# Side-chain swaps in a minibinder against a cupin domain protein

The target is a cupin type-2 domain-containing protein from the Bacteroidota/Chlorobiota group.

Target sequence: MKLHFSILSLFLFASCTMSEVETTMTTHDAYSFESGTLMANATADPFGNQLSYPEGNPAVTTGMAVWQPGFETGWHYHPYFGAVYVLKGELTVNYDEGTPLSDDANEKSPTRQETYSSGDAFLATPNTWHYSSNQGDEELIFMISWFGEDGQPVKVDE

Starting binder sequence: MTKDYFLYYNGKQYKATVKESITDIDIIALELFAQIPDVEGIVTVYSEDGKAYEVDAEKAINKLF

Folding the sequences together gives this model.
Amino acid sequence: MKLHFSILSLFLFASCTMSEVETTMTTHDAYSFESGTLMANATADPFGNQLSYPEGNPAVTTGMAVWQPGFETGWHYHPYFGAVYVLKGELTVNYDEGTPLSDDANEKSPTRQETYSSGDAFLATPNTWHYSSNQGDEELIFMISWFGEDGQPVKVDE
Amino acid sequence: MTKDYFLYYNGKQYKATVKESITDIDIIALELFAQIPDVEGIVTVYSEDGKAYEVDAEKAINKLF
Repeated sequence: MKLHFSILSLFLFASCTMSEVETTMTTHDAYSFESGTLMANATADPFGNQLSYPEGNPAVTTGMAVWQPGFETGWHYHPYFGAVYVLKGELTVNYDEGTPLSDDANEKSPTRQETYSSGDAFLATPNTWHYSSNQGDEELIFMISWFGEDGQPVKVDE
Repeated sequence: MTKDYFLYYNGKQYKATVKESITDIDIIALELFAQIPDVEGIVTVYSEDGKAYEVDAEKAINKLF
């Protein structure tokens, strides 16, 4: 009887220590913050549209998105190019390439889907209806710098 | 001409100076929010002439994406 009690105590102690060690891992290893190139000399977006800067008074707006799993935008477009970097998770973008920007009557539907993963950088495609989502099971973090015009919105919603 | 806007958040005052032609309060608020990276919820932005505007920080920030 005394030997049985000693064996049980040893298992319980080992189980507790293993569990605590696993909970001490940090998230900074997921980002790998080292010097490098994300995008260099980019002249076209993934659709092959040539980069252009707006003709008006230039202004840059940069934002960081943090989206939980299942977050979706509505249908929208951007009148400008922007530089995008995905830090964590996956960004899924559904484009409607067929619906005109004049939009009043048309129901949008996806014609092209792109998924961008952690470490990806690209030029955001202008003047194209789309919605973006986190279809993964982890937090999505990405940033965009819009090459816009002073005092003009960077997003036009449906 | 320019116009000043103010936000008081967590005991601090923040200021943005914008061209008077810029009137979209969500765009103006984003200049303030760039100084407050963890801003959230509904905040009140004041113009220099004392007018108050309620801004939903998440809604305004989501205008970037």

All structures and binding outcomes here come from prediction, and none is measured.

## The binder's C-terminus and the target's strands

The first variant, F65I, causes a large predicted loss of affinity against the starting design. F65 is the binder's last residue, just past its second helix. Its ring rests against target strand residues G63, M64, A65, W67, F142 and I144, while its backbone hydrogen-bonds to target H76. With isoleucine, the binder cannot be placed reliably, which suggests that a smaller, branched side chain does not replace a flat ring on this mostly nonpolar surface.

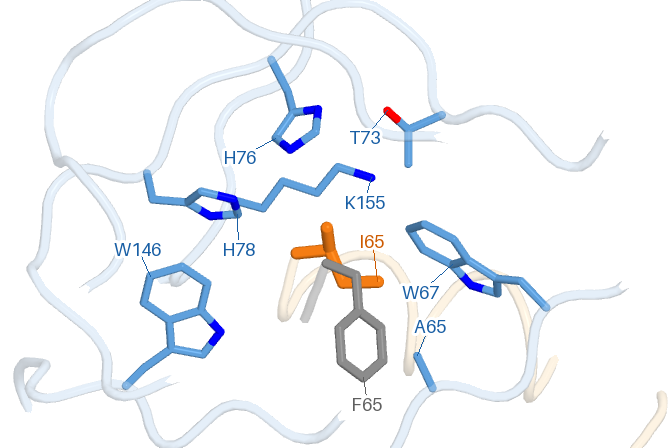
F65I laid onto the earlier design's pose near target A65, W67, H76 and H78, with the old side chain gray, the new one orange and target residues blue. Dashes in these pictures mark polar contacts in a single prediction; the text follows the consensus of the predictions, so the two can differ.

With N62D, in the binder's second helix, predicted affinity is essentially unchanged. Asparagine and aspartate both hydrogen-bond to target K155 through the backbone, a contact that needs no particular side chain. The added negative charge brings no new interaction, and the starting design remains the running best.

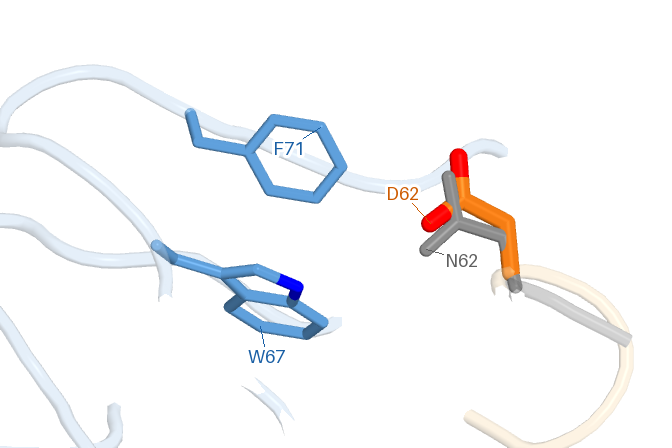
N62D with target W67 and F71.

The double swap I22L/F65Y comes out far behind in the prediction. Binder I22, in a loop, lies against target G151, and leucine moves its branch point farther from the backbone. Tyrosine keeps the ring at binder position 65 but adds a hydroxyl, which may be hard to accommodate among nonpolar residues. The variant has no dependable modelled arrangement, and the loss cannot be assigned to either swap.

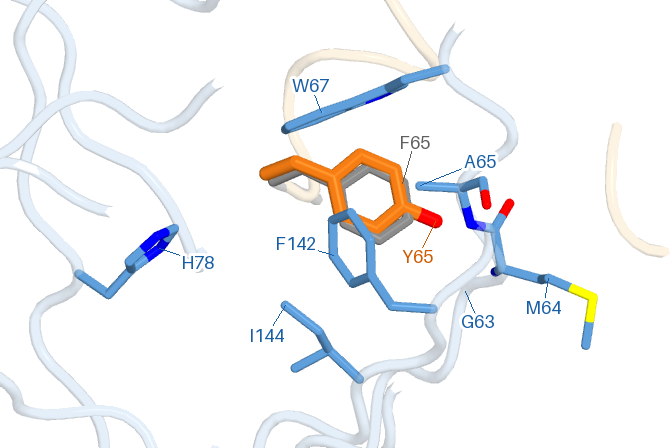
F65Y with target G63, M64, A65, W67, F142 and I144.

Predicted affinity increases with L64I, in the binder's second helix. Leucine touches target T61 and makes a backbone hydrogen bond to target W146, and isoleucine keeps both while also reaching target G63. Glycine leaves the strand exposed, so a side chain that branches close to its own backbone may fit it more snugly. Elsewhere, binder I27 gains contact with target G151, and binder K19 stops packing against target D150 but keeps their salt bridge. This variant becomes the running best.

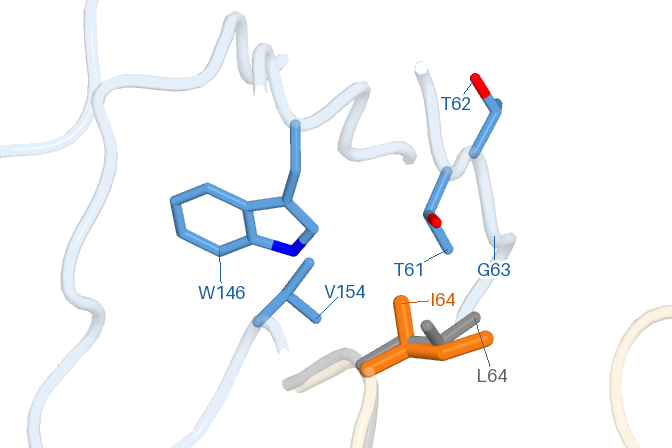
L64I with target T61, G63, W146 and V154.

F65A produces a large predicted loss, and the swap is dropped. Alanine removes the ring that spans the target's strands from G63 to I144, and the model no longer settles on a position for the binder. A lone methyl group probably covers too little of that surface to anchor the C-terminus.

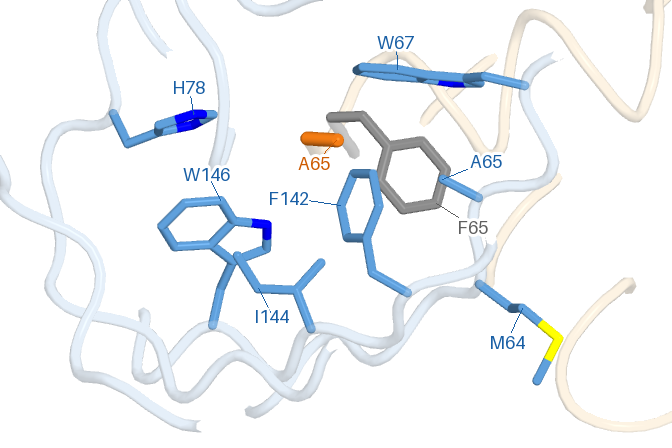
F65A with target M64, A65, W67, F142 and I144.

## The G151–P153 loop and the T61 strand

I27V, in the binder's first helix, leaves the prediction about level with the running best. Isoleucine lies along target G151, Q152 and P153, whereas the shorter valine keeps G151 and P153 and gives up Q152. Binder E31 also comes near target D150, a pairing of like charges. The Q152 contact appears dispensable, but the swap offers no advantage and is not adopted here.

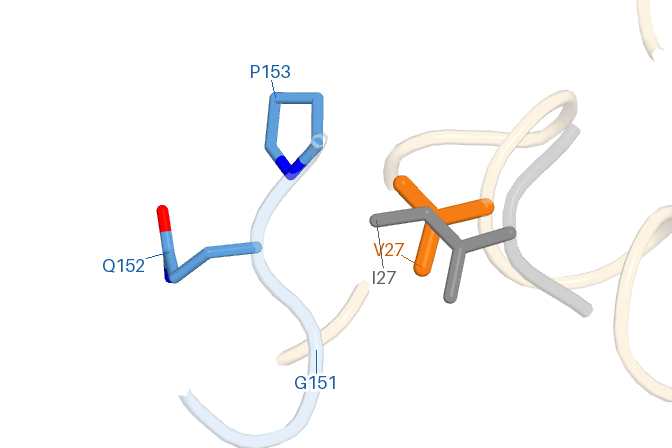
I27V with target G151, Q152 and P153.

For I64Y, predicted affinity decreases sharply. Binder I64 fits against target T61 and G63, with its backbone bonded to target W146, but the tyrosine variant yields no trustworthy complex. A plausible reading is that the long aromatic side chain is too bulky to lie this close to the strand. Isoleucine stays.

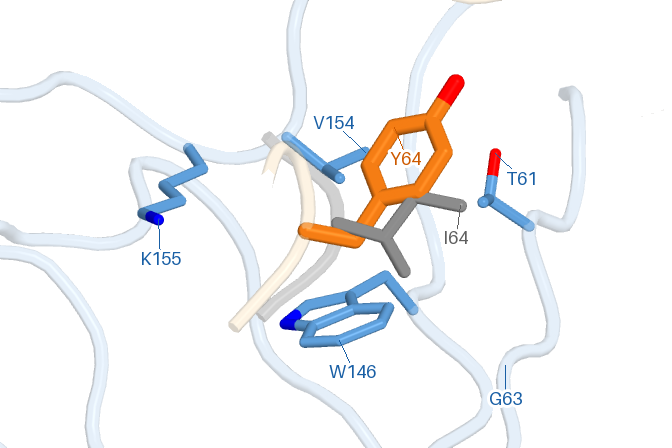
I64Y with target T61, G63, W146 and V154.

Together, I22T/I27V give a predicted gain and form the new running best. Binder T22 touches target G151 as isoleucine does, and binder V27 again holds G151 and P153 without Q152. Since I27V alone is neutral on the same background, the gain points to I22T, alone or in concert with valine. Threonine keeps the branched shape while being smaller and more polar, which may suit the exposed backbone of a glycine loop, though no new contact explains the result.

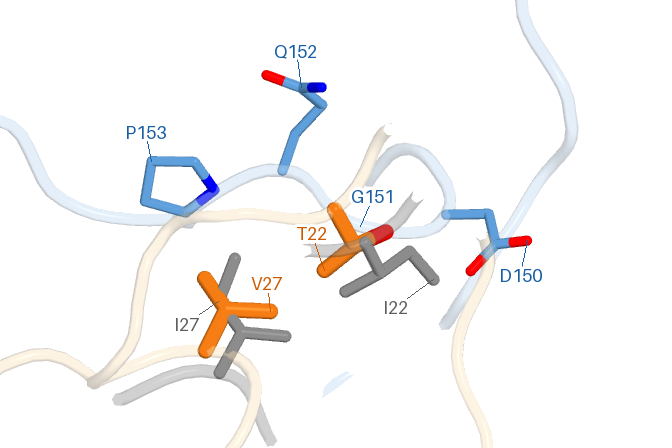
I22T and I27V with target D150, G151, Q152 and P153.

## The W67 strand and the F71 loop

F65I, now made on the updated running best, falls far behind in the prediction. This time the complex can be interpreted: isoleucine still touches target A65, W67, F142 and I144, but loses target G63 and M64. Its backbone keeps the hydrogen bond to target H76 and adds one to H78, and binder V27 picks up target Q152. These additions do not rescue the variant, suggesting that the ring's reach across the strand matters more.

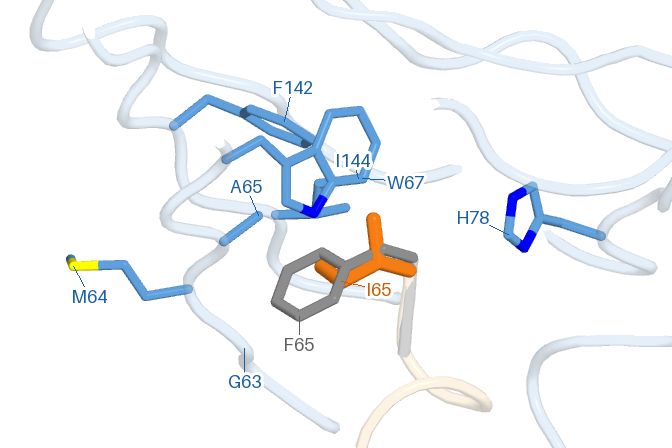
F65I with target G63, M64, A65, W67, H78 and F142.

The N62M variant comes out ahead in the prediction and is carried forward. Methionine preserves the backbone hydrogen bond to target K155 and extends to the ring of target F71, which asparagine does not touch. A long, flexible, nonpolar side chain is a natural partner for an aromatic face. Neighbouring binder K63 also forms a salt bridge with target D157, so the gain may draw on both new interactions.

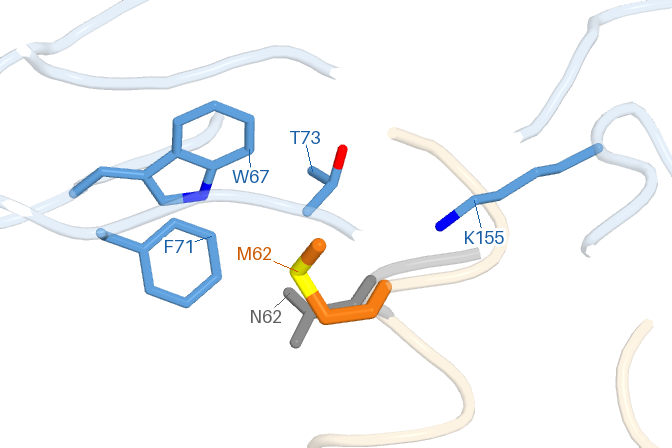
N62M with target W67, F71, T73 and K155.

A large predicted loss follows from I64L/F65L. Returning binder position 64 to leucine gives up target G63, and leucine at position 65 retains target A65, W67 and F142 but loses G63, M64 and I144. The backbone hydrogen bonds to target W146 and H76 both survive, so reduced packing is the likely cause. This variant does not show how the loss divides between the two swaps.

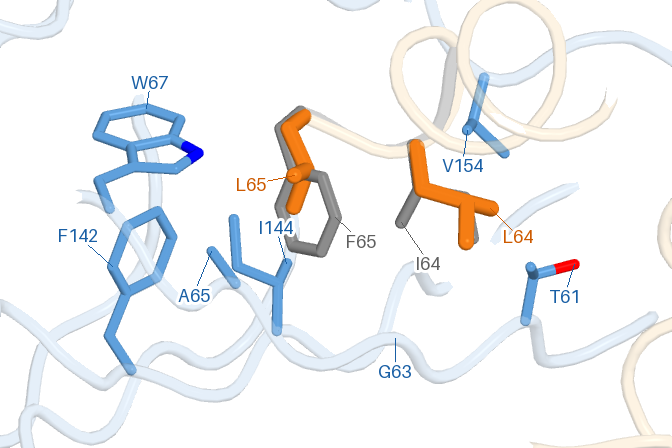
I64L and F65L with target T61, G63, A65, W67, F142 and I144.

Predicted affinity also decreases steeply with M62Y/I64T. Tyrosine at binder position 62 keeps methionine's contacts with target F71 and K155. Threonine at position 64 keeps the backbone bond to target W146 but no longer packs against target T61 or G63. That makes the smaller, more polar threonine the likelier culprit, although neither swap is tested alone, and neither is kept.

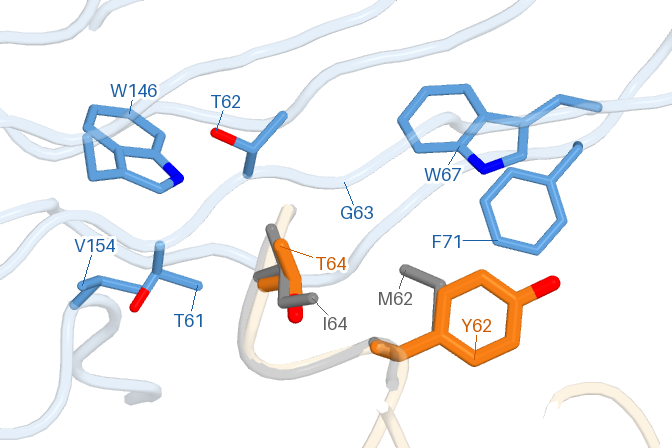
M62Y and I64T with target T61, G63, W67, F71 and W146.

## The D150 loop and the central strands

K19R, on the binder's second strand, makes no appreciable difference to predicted affinity. In the running best, lysine again packs against target D150 as well as forming a salt bridge with it. Arginine keeps the salt bridge and shifts its packing to target N57. Either positive side chain seems able to serve this aspartate, and lysine is retained.

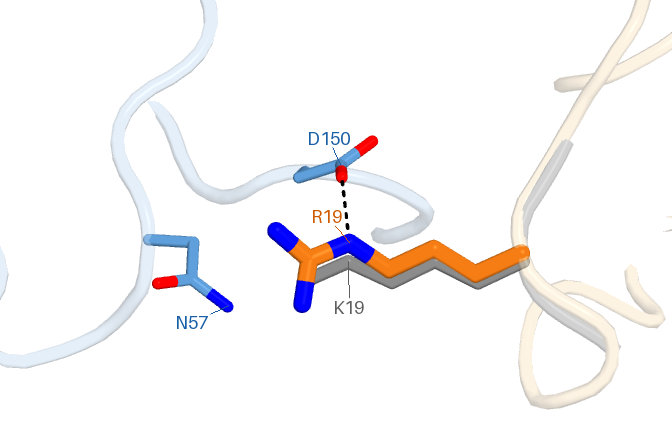
K19R with target N57 and D150.

The I64Q/F65Y variant ends up far behind the running best in the prediction. Both swaps bring polar groups to binder positions that pack against the target's strands: an amide where isoleucine meets T61 and G63, and a hydroxyl on the ring that meets W67, F142 and I144. Burying such groups without partners would be costly. The binder's placement is too uncertain to confirm this, and the two effects cannot be separated.

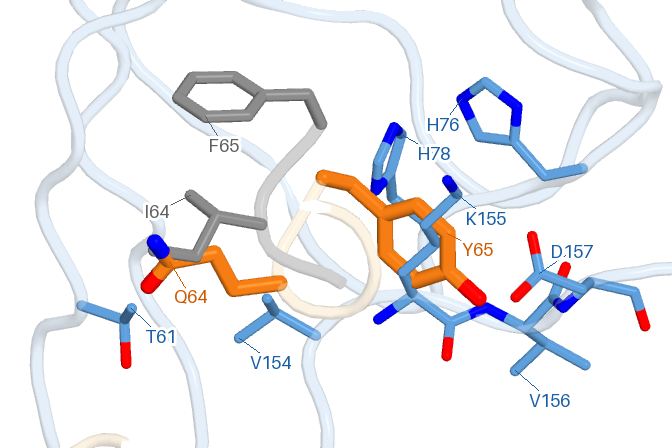
I64Q and F65Y laid onto the earlier design's pose near target T61, H76, H78, V154 and K155.

With T22S, predicted affinity decreases by a large margin. Serine still touches target G151, so the contacts do not account for the result. It keeps threonine's hydroxyl but lacks the methyl branch. Isoleucine and threonine both branch next to the backbone, and that feature may steady the binder's loop or improve its fit against the glycine. Threonine stays.

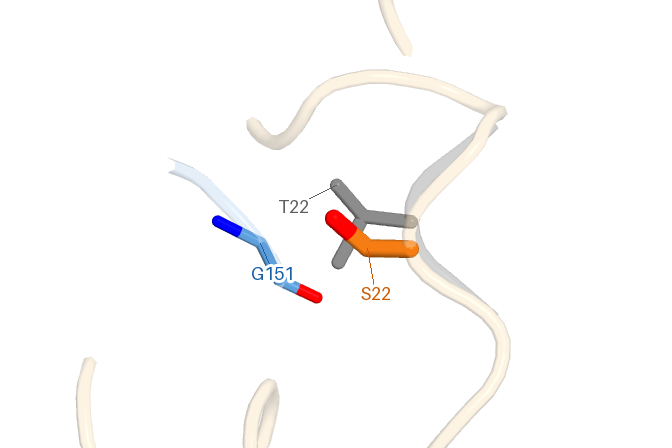
T22S with target G151.

F65L alone brings a large predicted loss. Leucine touches only target M64 and A65, losing G63, W67, F142 and I144 along with the backbone hydrogen bond to H76. Binder I64 gains contact with target V154, but the salt bridge between binder K63 and target D157 disappears. As with isoleucine, a nonpolar side chain without the ring seems unable to span this site.

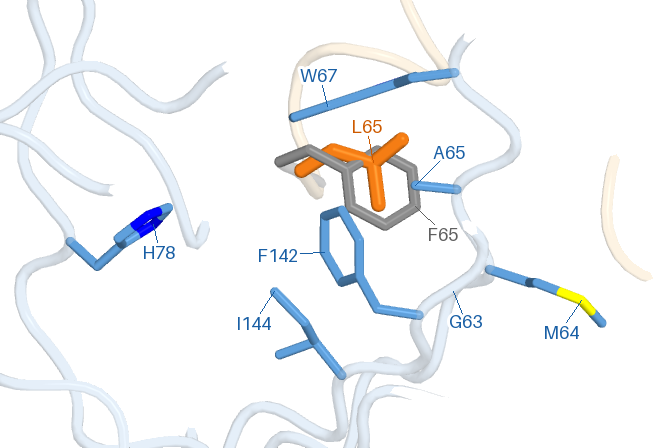
F65L with target G63, M64, A65, W67, F142 and I144.

## The interface as a whole

The best design overall is I22T/I27V/N62M/L64I. Its predicted affinity is far higher than that of the starting design, and its interface is modelled with confidence.

Final binder sequence: MTKDYFLYYNGKQYKATVKESTTDIDVIALELFAQIPDVEGIVTVYSEDGKAYEVDAEKAIMKIF

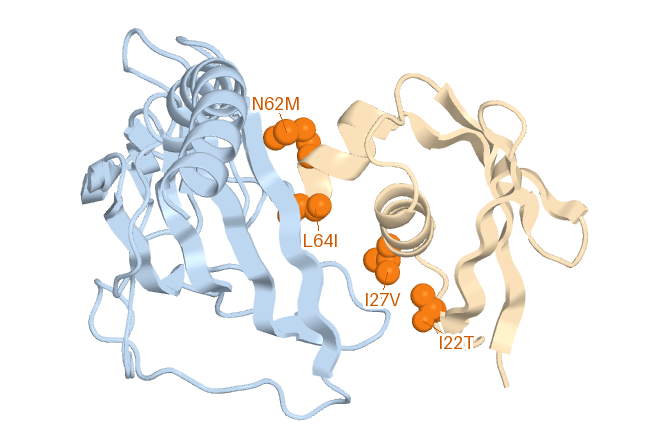
The whole final complex, with the target pale blue, the binder pale orange and the side chains that differ from the start as orange spheres.

The predictions favor a binder whose C-terminus carries the interface. Binder position 65 needs phenylalanine to cover target G63, M64, A65, W67, F142 and I144, and position 64 does best with isoleucine against target T61 and G63. At binder position 62, methionine adds packing on target F71, accompanied by a salt bridge from binder K63 to target D157. Backbone hydrogen bonds to target H76, W146 and K155 support this segment but do not appear to make up for lost packing.

Along the target's D150–P153 loop, the predictions favor threonine at binder position 22 and accept either valine or isoleucine at 27 and either lysine or arginine at 19. They argue against alanine, leucine or isoleucine at binder position 65, tyrosine at 64 and serine at 22. Threonine or glutamine at 64 and tyrosine at 65 also look unfavorable, though each is seen only alongside another swap.